Antibody Fv variants against ParE

The binder, an antibody Fv, covers a largely acidic helical face of the plasmid stabilization system protein ParE from Hyphomicrobiales, along with the following loop and the N-terminal strand. All structures and binding effects here, however plausible, are computed and not measured.

Target sequence: MVQVTVAATADADTASILSDLETKAGKATAARYNSLFESVYDRLADYPDSGPLRQALGPNIRIGIVPPYIIIYRHVAADDTVTILRIVHGRREIASRLLGDRS

Starting binder: VH: QVQLVQSGAEVKKPGSSVKVSCKASGGSSDLYSVSWVRQAPGQGLEYLGWIYPGYDQTKYNEKFKGRVTITADKSTSTAYMELSSLRSEDTAVYYCAREDLDEFFSGRFEYWGQGTMVTVSS VL: DVVMTQSPLSLPVTLGQPASISCRSSQSLLSNRGDNRLYWFQQRPGQSPRRLIYKASNRDSGVPDRFSGSGSGTDFTLKISRVEAEDVGVYYCMQSLQNPLTFGQGTKLEIK

This is the structural model for those sequences.
């Protein structure tokens, strides 16, 4: 079975997103999105390659989608590990990360 | 609601092959997995393998390695399971099962087909 | 392969009485994320299997609330609080932690 691990950077992204959602849309909305993120992680444990590749972001980098958010993850088959790297907002966030955050 | 319809019953001789189809209707997602499970008469359930048609990615139960081939045709929403070198022990009902992967993922074997009886006899 | 052992294999029950089915795995089904990769299926006579419970304790939509799943690690239980005639069939547990996916032997529930 593939182990799914959330990196410290993705934990920070999640905390920020859920805090913003709670403030703007309430506790129920924040809880729903947290459940949706966890559901993607559950899927990736069974189907680690179900997300499309994004080679421009790096080797073995794939994405999962919980609109409007994009979950950026890596799957290393040799280690049987999926690592959740970042959770970013929309296509503009992905373009920004390609140009600015890859270093 | 996803519905899975399988091909009809088959009678086969030992040493031959069988190919069972599983057609989905009512699903709207490009992200799904199809698994195959069999049940010999009066017996329990035995897993064969799965396919993720998006990348033609498959995984098989090692017990059937070399004899089972799972494929899919995305244009017709149809998955196939082919079992070769048939033996009398392969007499069973063959089920397909599916789950959609692009919404809330509740886990494995969410929807089941009606089953296809395959009888292997000389 | 992960071995799944069900008990009992045959379960005659009086209508309206509770029923309990045990499932034990040869190794822990607890994932690194803290959920148990354990499922329960019902197969009524002459029908395809139907999923009842996913991830040990979550009831599928449309499954009556008299069905409940519990347990963690290696020991799991399916309970029916009050057995009804429509509950006749064979019940299977299944693990999805490791390939190949494996099922228990089944528990045949019958009305006395």
């Amino acid at each position: 079975m593939v182990q799914v691990t959330v990196a410290a950077t993705a934990d920070a992204d999640t905390a920020s997103i859920l805090s913003d959602l709670e403030t703007k849309a309430g506790k129920a909305t924040a809880a729903r999105y947290n459940s949706l993120f966890e559901s993607v992680y559950d899927r990736l444990a069974d189907y680690p390659d179900s997300g499309p590749l994004r080679q421009a972001l790096g080797p073995n980098i794939r994405i999962g989608i919980v609109p409007p958010y994009i979950i950026i993850y890596r799957h290393v088959a040799a280690d049987d590990t999926v690592t959740i790297l970042r959770i970013v907002h929309g296509r503009r966030e992905i373009a920004s990360r390609l140009l600015g955050d890859r270093s | 609601q996803v519905q899975l319809v399988q091909s009809g019953a088959e009678v086969k001789k030992p040493g031959s092959s069988v190919k069972v189809s599983c057609k989905a209707s009512g699903g709207s997602s490009d992200l799904y997995s199809v698994s195959w499970v069999r049940q010999a008469p009066g017996q329990g359930l035995e897993y064969l393998g799965w396919i993720y048609p998006g990348y033609d990615q498959t995984k098989y139960n090692e017990k059937f390695k070399g004899r089972v081939t799972i494929t899919a045709d995305k244009s017709t929403s149809t998955a196939y399971m082919e079992l070769s070198s048939l033996r009398s022990e392969d007499t069973a009902v063959y089920y397909c099962a599916r789950e959609d992967l692009d919404e809330f993922f509740s886990g494995r074997f969410e929807y089941w087909g009606q089953g296809t009886m395959v009888t292997v006899s000389s | 392969d992960v071995v799944m052992t069900q008990s009992p294999l045959s379960l005659p029950v009086t209508l309206g009485q509770p029923a309990s089915i045990s499932c034990r795995s040869s190794q822990s089904l607890l994932s690194n994320r803290g959920d148990n990769r354990l499922y329960w299926f019902q197969q009524r006579p002459g029908q395809s299997p139907r999923r009842l419970i996913y991830k040990a304790s979550n009831r599928d939509s449309g499954v009556p609330d008299r069905f409940s799943g519990s347990g963690s690690g290696t020991d799991f239980t399916l309970k029916i609080s009050r057995v009804e005639a429509e509950d006749v069939g064979v019940y299977y547990c299944m693990q999805s932690l490791q390939n190949p996916l494996t099922f228990g032997q089944g528990t045949k529930l019958e009305i006395k």

Numbering is sequential along each chain. HC and LC mark the binder's heavy and light chains, and unmarked residues belong to the target. Each design is built on and compared with the template, the best binder so far.

With LC Ser31Tyr in CDR-L1, the design is predicted to match the template. Serine has no lasting contact, whereas tyrosine rests against Met1 and Ala45 and hydrogen-bonds to the Val2 and Val4 backbone. LC Asn32 loses its packing against Gln3, which may offset the gain.

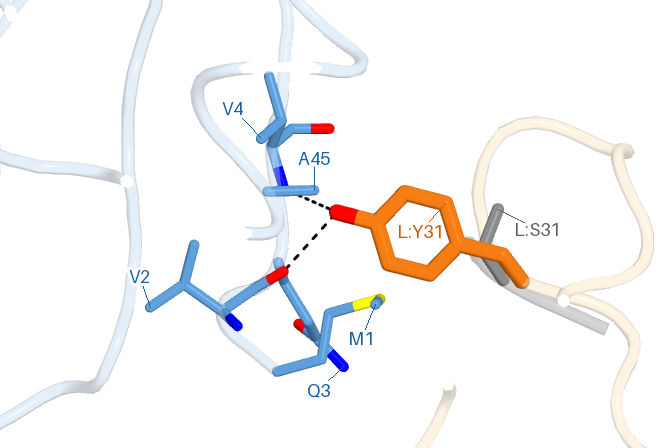
LC Ser31Tyr near Met1, Val2, Val4 and Ala45, with the old side chain gray, the new one orange and target residues blue. In every panel, a dashed line is a polar contact in that particular model; some don't hold up in repeat predictions, and the text doesn't count them.

Predicted affinity after HC Gln57Met in CDR-H2 and LC Arg33Ser in CDR-L1 is much lower. In the template, the glutamine hydrogen-bonds to Asp49, and the arginine lies against Val4 and Tyr41 while pairing with Glu38. The new complex cannot be placed reliably. Losing the salt bridge is a plausible cause, but the replacements are not separated.

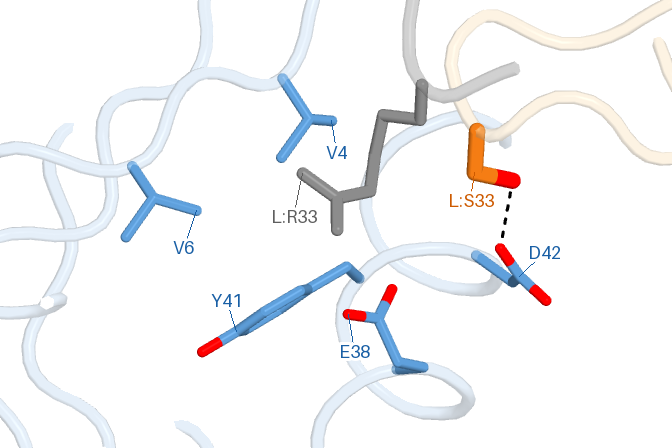
LC Arg33Ser near Val4, Glu38 and Tyr41.

The computed effect of HC Phe104Tyr in CDR-H3 is neutral. Phenylalanine sits against Ser39, while tyrosine only grazes Leu36 and Ser39. Elsewhere, HC Tyr55 gains a hydrogen bond to the Leu53 backbone. The added hydroxyl appears tolerated without being useful.

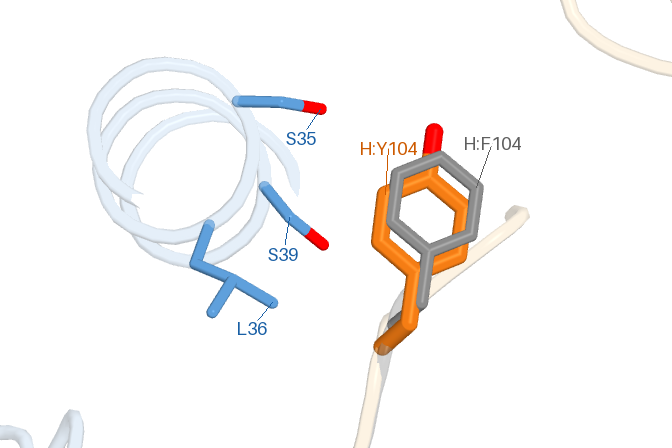
HC Phe104Tyr near Ser35, Leu36 and Ser39.

Computationally, LC Leu97Phe in CDR-L3 binds better than the template. Both side chains touch Met1, but the replacement adds a backbone-to-backbone hydrogen bond with it, and LC Ser31 now meets Met1 too. The target's N-terminus may be better seated. This design becomes the template.

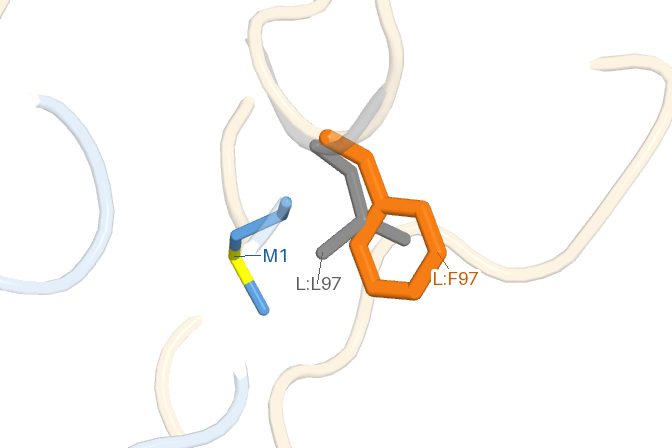
LC Leu97Phe beside Met1.

If HC Gln57Val and LC Asn32Tyr are made together, the template is predicted to remain far stronger. The glutamine now only brushes Asp49, but the CDR-L1 asparagine contacts Gln3 and hydrogen-bonds to the Val4 backbone. A bulky ring might disturb that fit, though no trustworthy structure emerges to show it.

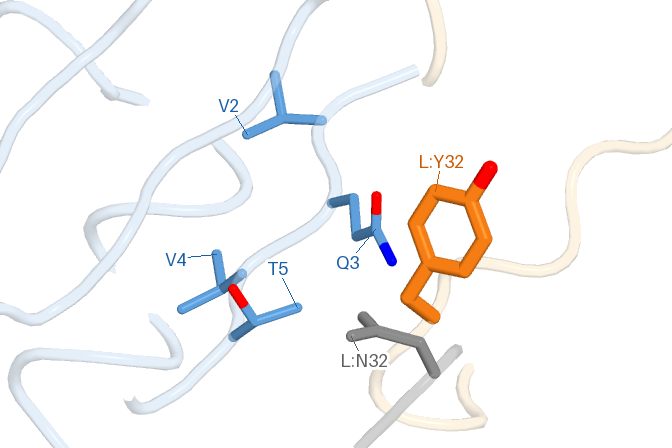
LC Asn32Tyr near Gln3 and Val4.

Modelled affinity following HC Gln57Tyr and HC Phe104Gln is lower. The tyrosine turns a faint contact with Asp49 into packing and a hydrogen bond, but HC Gln104 lets go of Ser39. HC Phe105 loses its backbone hydrogen bond to Ser39, and LC Lys55 its packing against Asp42. These losses along the helix may outweigh the gain.

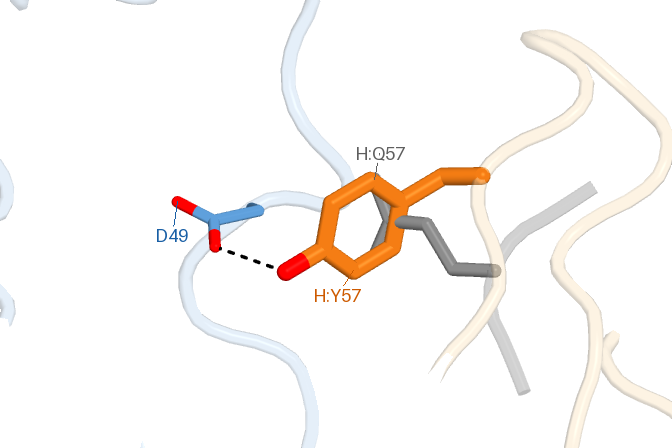
HC Gln57Tyr beside Asp49.

HC Phe104Ser alone has an unfavorable predicted effect. Serine does not keep the ring's contact with Ser39, and LC Lys55 again stops packing against Asp42. Since tyrosine is tolerated, this position seems to need a large, perhaps aromatic, side chain to reach the helix.

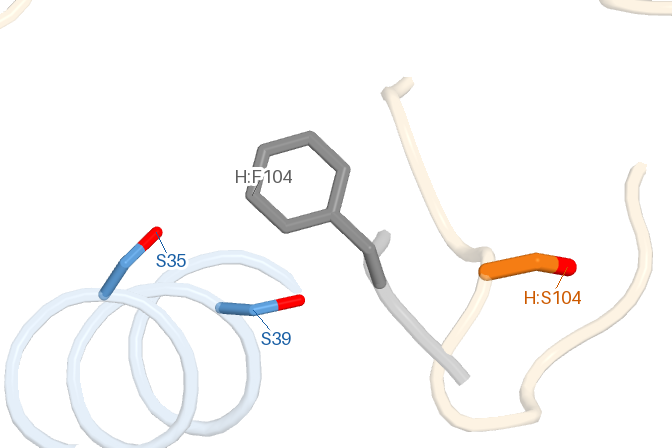
HC Phe104Ser near Ser35 and Ser39.

In the computation, HC Tyr55Phe in CDR-H2 binds comparably to the template. The ring stays against Gly51 and Pro52 and adds Ser50, while HC Glu99 loses its packing against Tyr47. The hydroxyl seems dispensable.

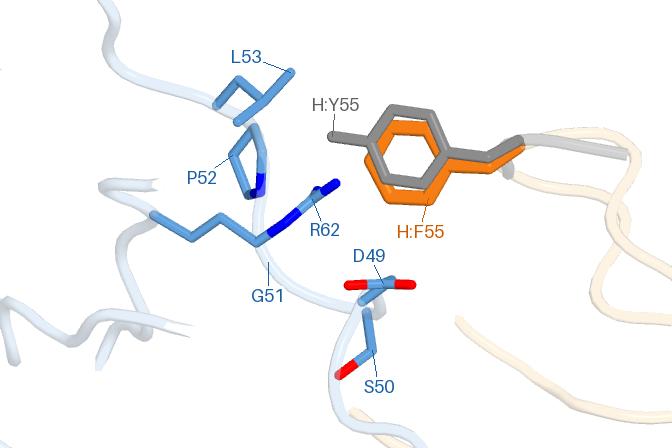
HC Tyr55Phe near Ser50, Gly51 and Pro52.

A design with HC Gln57Ser is expected to equal the template. Glutamine's marginal contact with Asp49 disappears with the shorter serine, suggesting that it contributes little here. The template is kept.

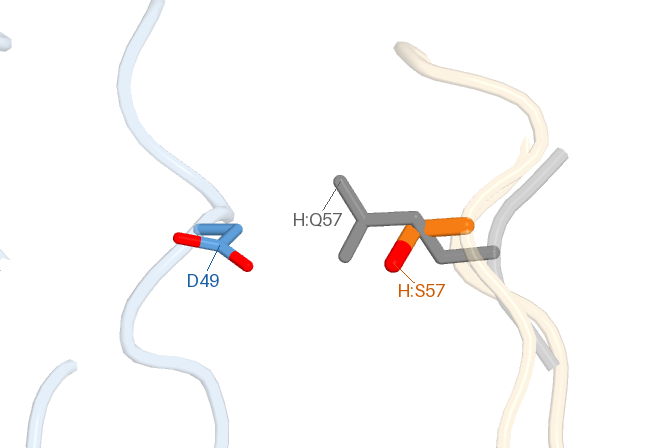
HC Gln57Ser beside Asp49.

Computed affinity with HC Gln57Tyr and HC Leu101Met falls sharply. In the template, the glutamine hardly reaches Asp49, while the CDR-H3 leucine nestles against Arg43 and Tyr47 and hydrogen-bonds to Arg43 through its backbone. The variant gives no dependable binding geometry. Leucine's branched shape may matter, but it is not tested alone.

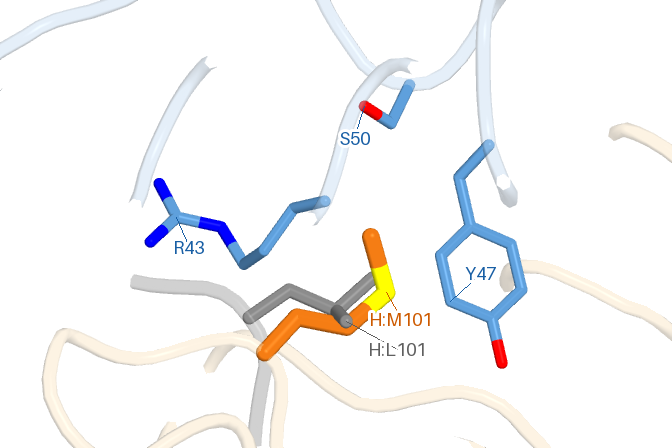
HC Leu101Met near Arg43, Tyr47 and Ser50.

The predicted effect of HC Gln57Lys with HC Phe105Thr is strongly unfavorable. Unlike the lightly engaged glutamine, the CDR-H3 phenylalanine spans Asp42, Arg43, Asp46 and Tyr47, with its backbone bonded to Ser39. Threonine is probably too small to cover this patch, although the new arrangement is uncertain and the lysine may contribute.

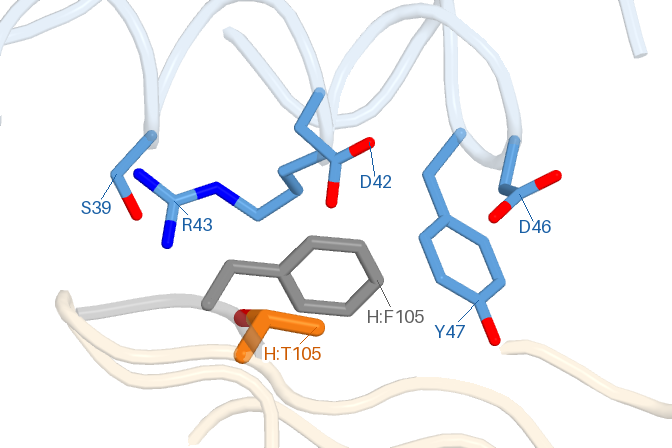
HC Phe105Thr near Asp42, Arg43, Asp46 and Tyr47.

As modelled, the design carrying HC Tyr55Asn and HC Phe105Tyr binds far better than the template. HC Asn55 trades ring contacts with Gly51 and Pro52 for a hydrogen bond to the Asp49 backbone. HC Tyr105 keeps the phenylalanine's contacts and adds a hydrogen bond to Asp46, whose carboxylate suits a hydroxyl donor. HC Glu99 loses packing against Tyr47. Either new bond could underlie the gain, and both replacements enter the template.

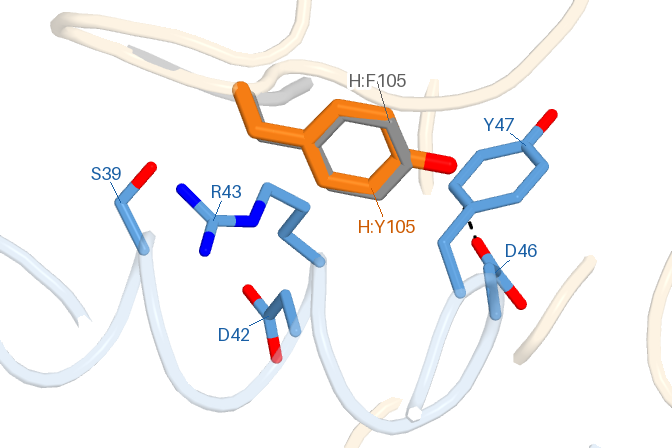
HC Phe105Tyr near Ser39, Asp42, Arg43, Asp46 and Tyr47.

If HC Phe104Ser is combined with the reversal HC Tyr105Phe, the template is predicted to stay the better binder. Serine scarcely reaches Ser39, and phenylalanine gives up Asp46 and the backbone bond to Ser39. Because HC Phe104Ser is unfavorable by itself, this does not isolate the value of the hydroxyl.

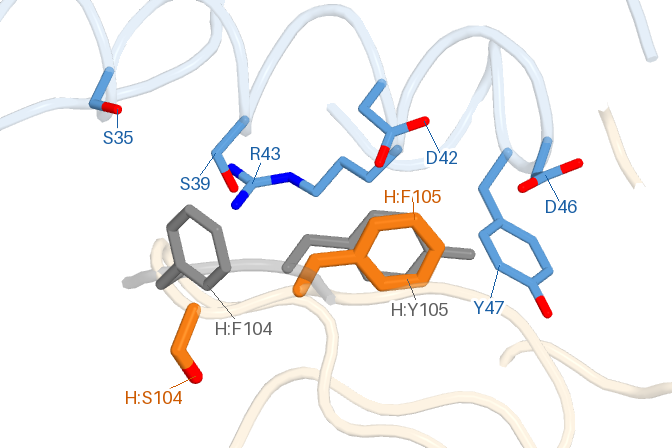
HC Tyr105Phe and HC Phe104Ser near Ser39, Asp42, Asp46 and Tyr47.

Predicted affinity following LC Asp35Ile in CDR-L1 is higher. The aspartate sits close to Asp42, another negative charge, and isoleucine only skims that residue, so relief of repulsion is the likely reason. CDR-H3 contacts also shift: HC Glu103 meets Leu36 and Val66, HC Phe104 moves from Ser39 to Leu36, and HC Tyr105 releases Ser39. The replacement is carried forward.

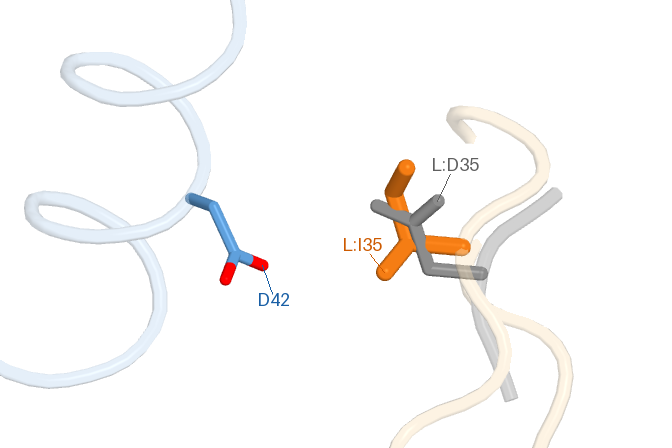
LC Asp35Ile beside Asp42.

HC Asn55His with HC Leu101Thr has a strongly unfavorable computed effect. Histidine keeps the bond to the Asp49 backbone and adds packing against Asp49 and Ser50. Threonine loses Tyr47 and the backbone bond to Arg43, which it now only grazes. HC Tyr52 and HC Gln57 also lose hydrogen bonds to the target loop. The lost leucine is the likelier cause, though the pair leaves this open.

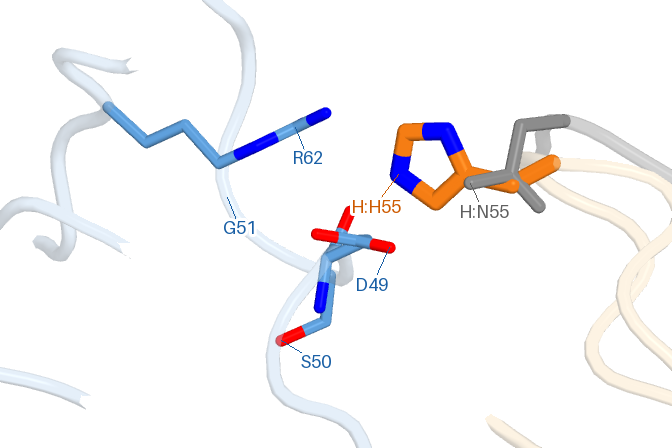
HC Asn55His near Asp49 and Ser50.

Computationally, HC Tyr105Pro binds far worse than the template. Proline holds none of the tyrosine's contacts with Asp42, Arg43, Asp46 and Tyr47, and HC Asn55 and HC Gln57 lose their bonds to Asp49. Removing the aromatic ring while constraining the backbone probably unsettles the center of the interface.

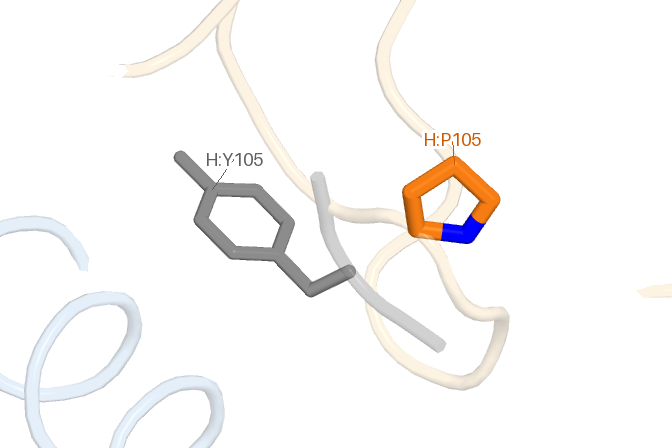
HC Tyr105Pro, with the old binder laid onto the new pose and no target residue close enough to draw.

With LC Ser96Met in CDR-L3, the design is predicted to fall far short of the template. Both residues make only glancing contact with Asp46, so local contacts do not explain the drop. HC Asn55 and HC Gln57 lose their bonds to Asp49, hinting that the added bulk shifts the binder.

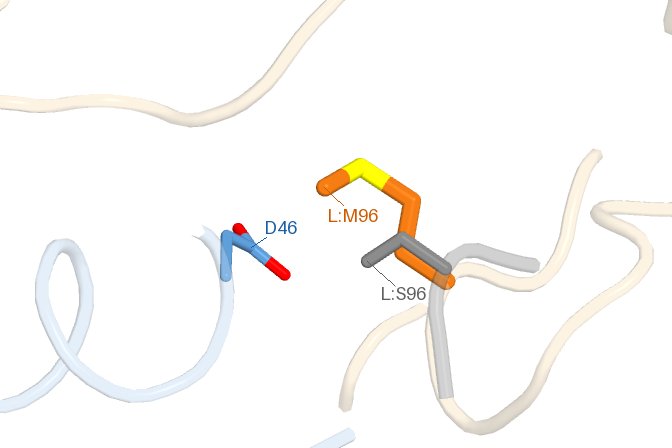
LC Ser96Met beside Asp46.

Modelled affinity after LC Phe97Val is essentially unchanged. In this template phenylalanine only brushes Met1, as does valine, and LC Ile35 settles against Asp42 in the variant. The earlier gain at this position therefore implies no general need for a ring. The template is kept.

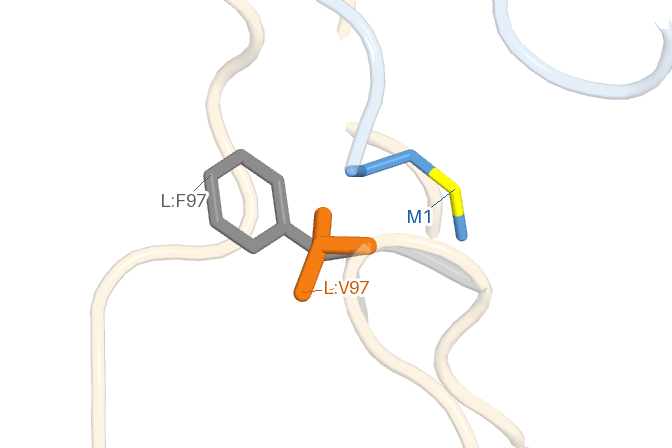
LC Phe97Val beside Met1.

The best design overall carries HC Tyr55Asn, HC Phe105Tyr, LC Asp35Ile and LC Leu97Phe. It is predicted to bind far better than the start, with a confidently modelled interface.

Final binder: VH: QVQLVQSGAEVKKPGSSVKVSCKASGGSSDLYSVSWVRQAPGQGLEYLGWIYPGNDQTKYNEKFKGRVTITADKSTSTAYMELSSLRSEDTAVYYCAREDLDEFYSGRFEYWGQGTMVTVSS VL: DVVMTQSPLSLPVTLGQPASISCRSSQSLLSNRGINRLYWFQQRPGQSPRRLIYKASNRDSGVPDRFSGSGSGTDFTLKISRVEAEDVGVYYCMQSFQNPLTFGQGTKLEIK

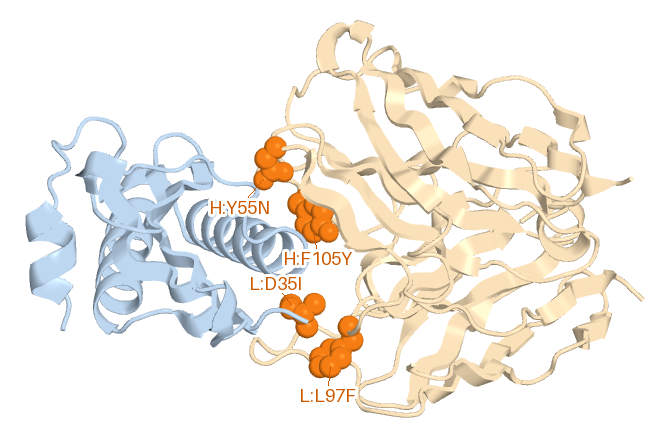
The whole final complex, with the target pale blue, the binder pale orange and side chains that differ from the start as orange spheres.

The predictions favor a binder that covers the target helix with large CDR-H3 side chains: leucine at HC 101 against Arg43 and Tyr47, an aromatic ring at HC 104, and tyrosine at HC 105 bonded to Asp46, accompanied in CDR-H2 by asparagine at HC 55. HC Ser33, HC Trp50, HC Glu99 and HC Arg108 surround Tyr47, though none is varied here.

Along the acidic face, the favored designs keep LC Arg33 paired with Glu38, LC Arg37 with Asp42 and Asp46, and LC Lys55 with Asp42, and do better with uncharged isoleucine at LC 35. There is some freedom at LC 31, LC 97 and HC 57. The predictions argue against a negative charge beside Asp42, small side chains in place of the CDR-H3 leucine and rings, proline at HC 105, and added bulk at LC 96.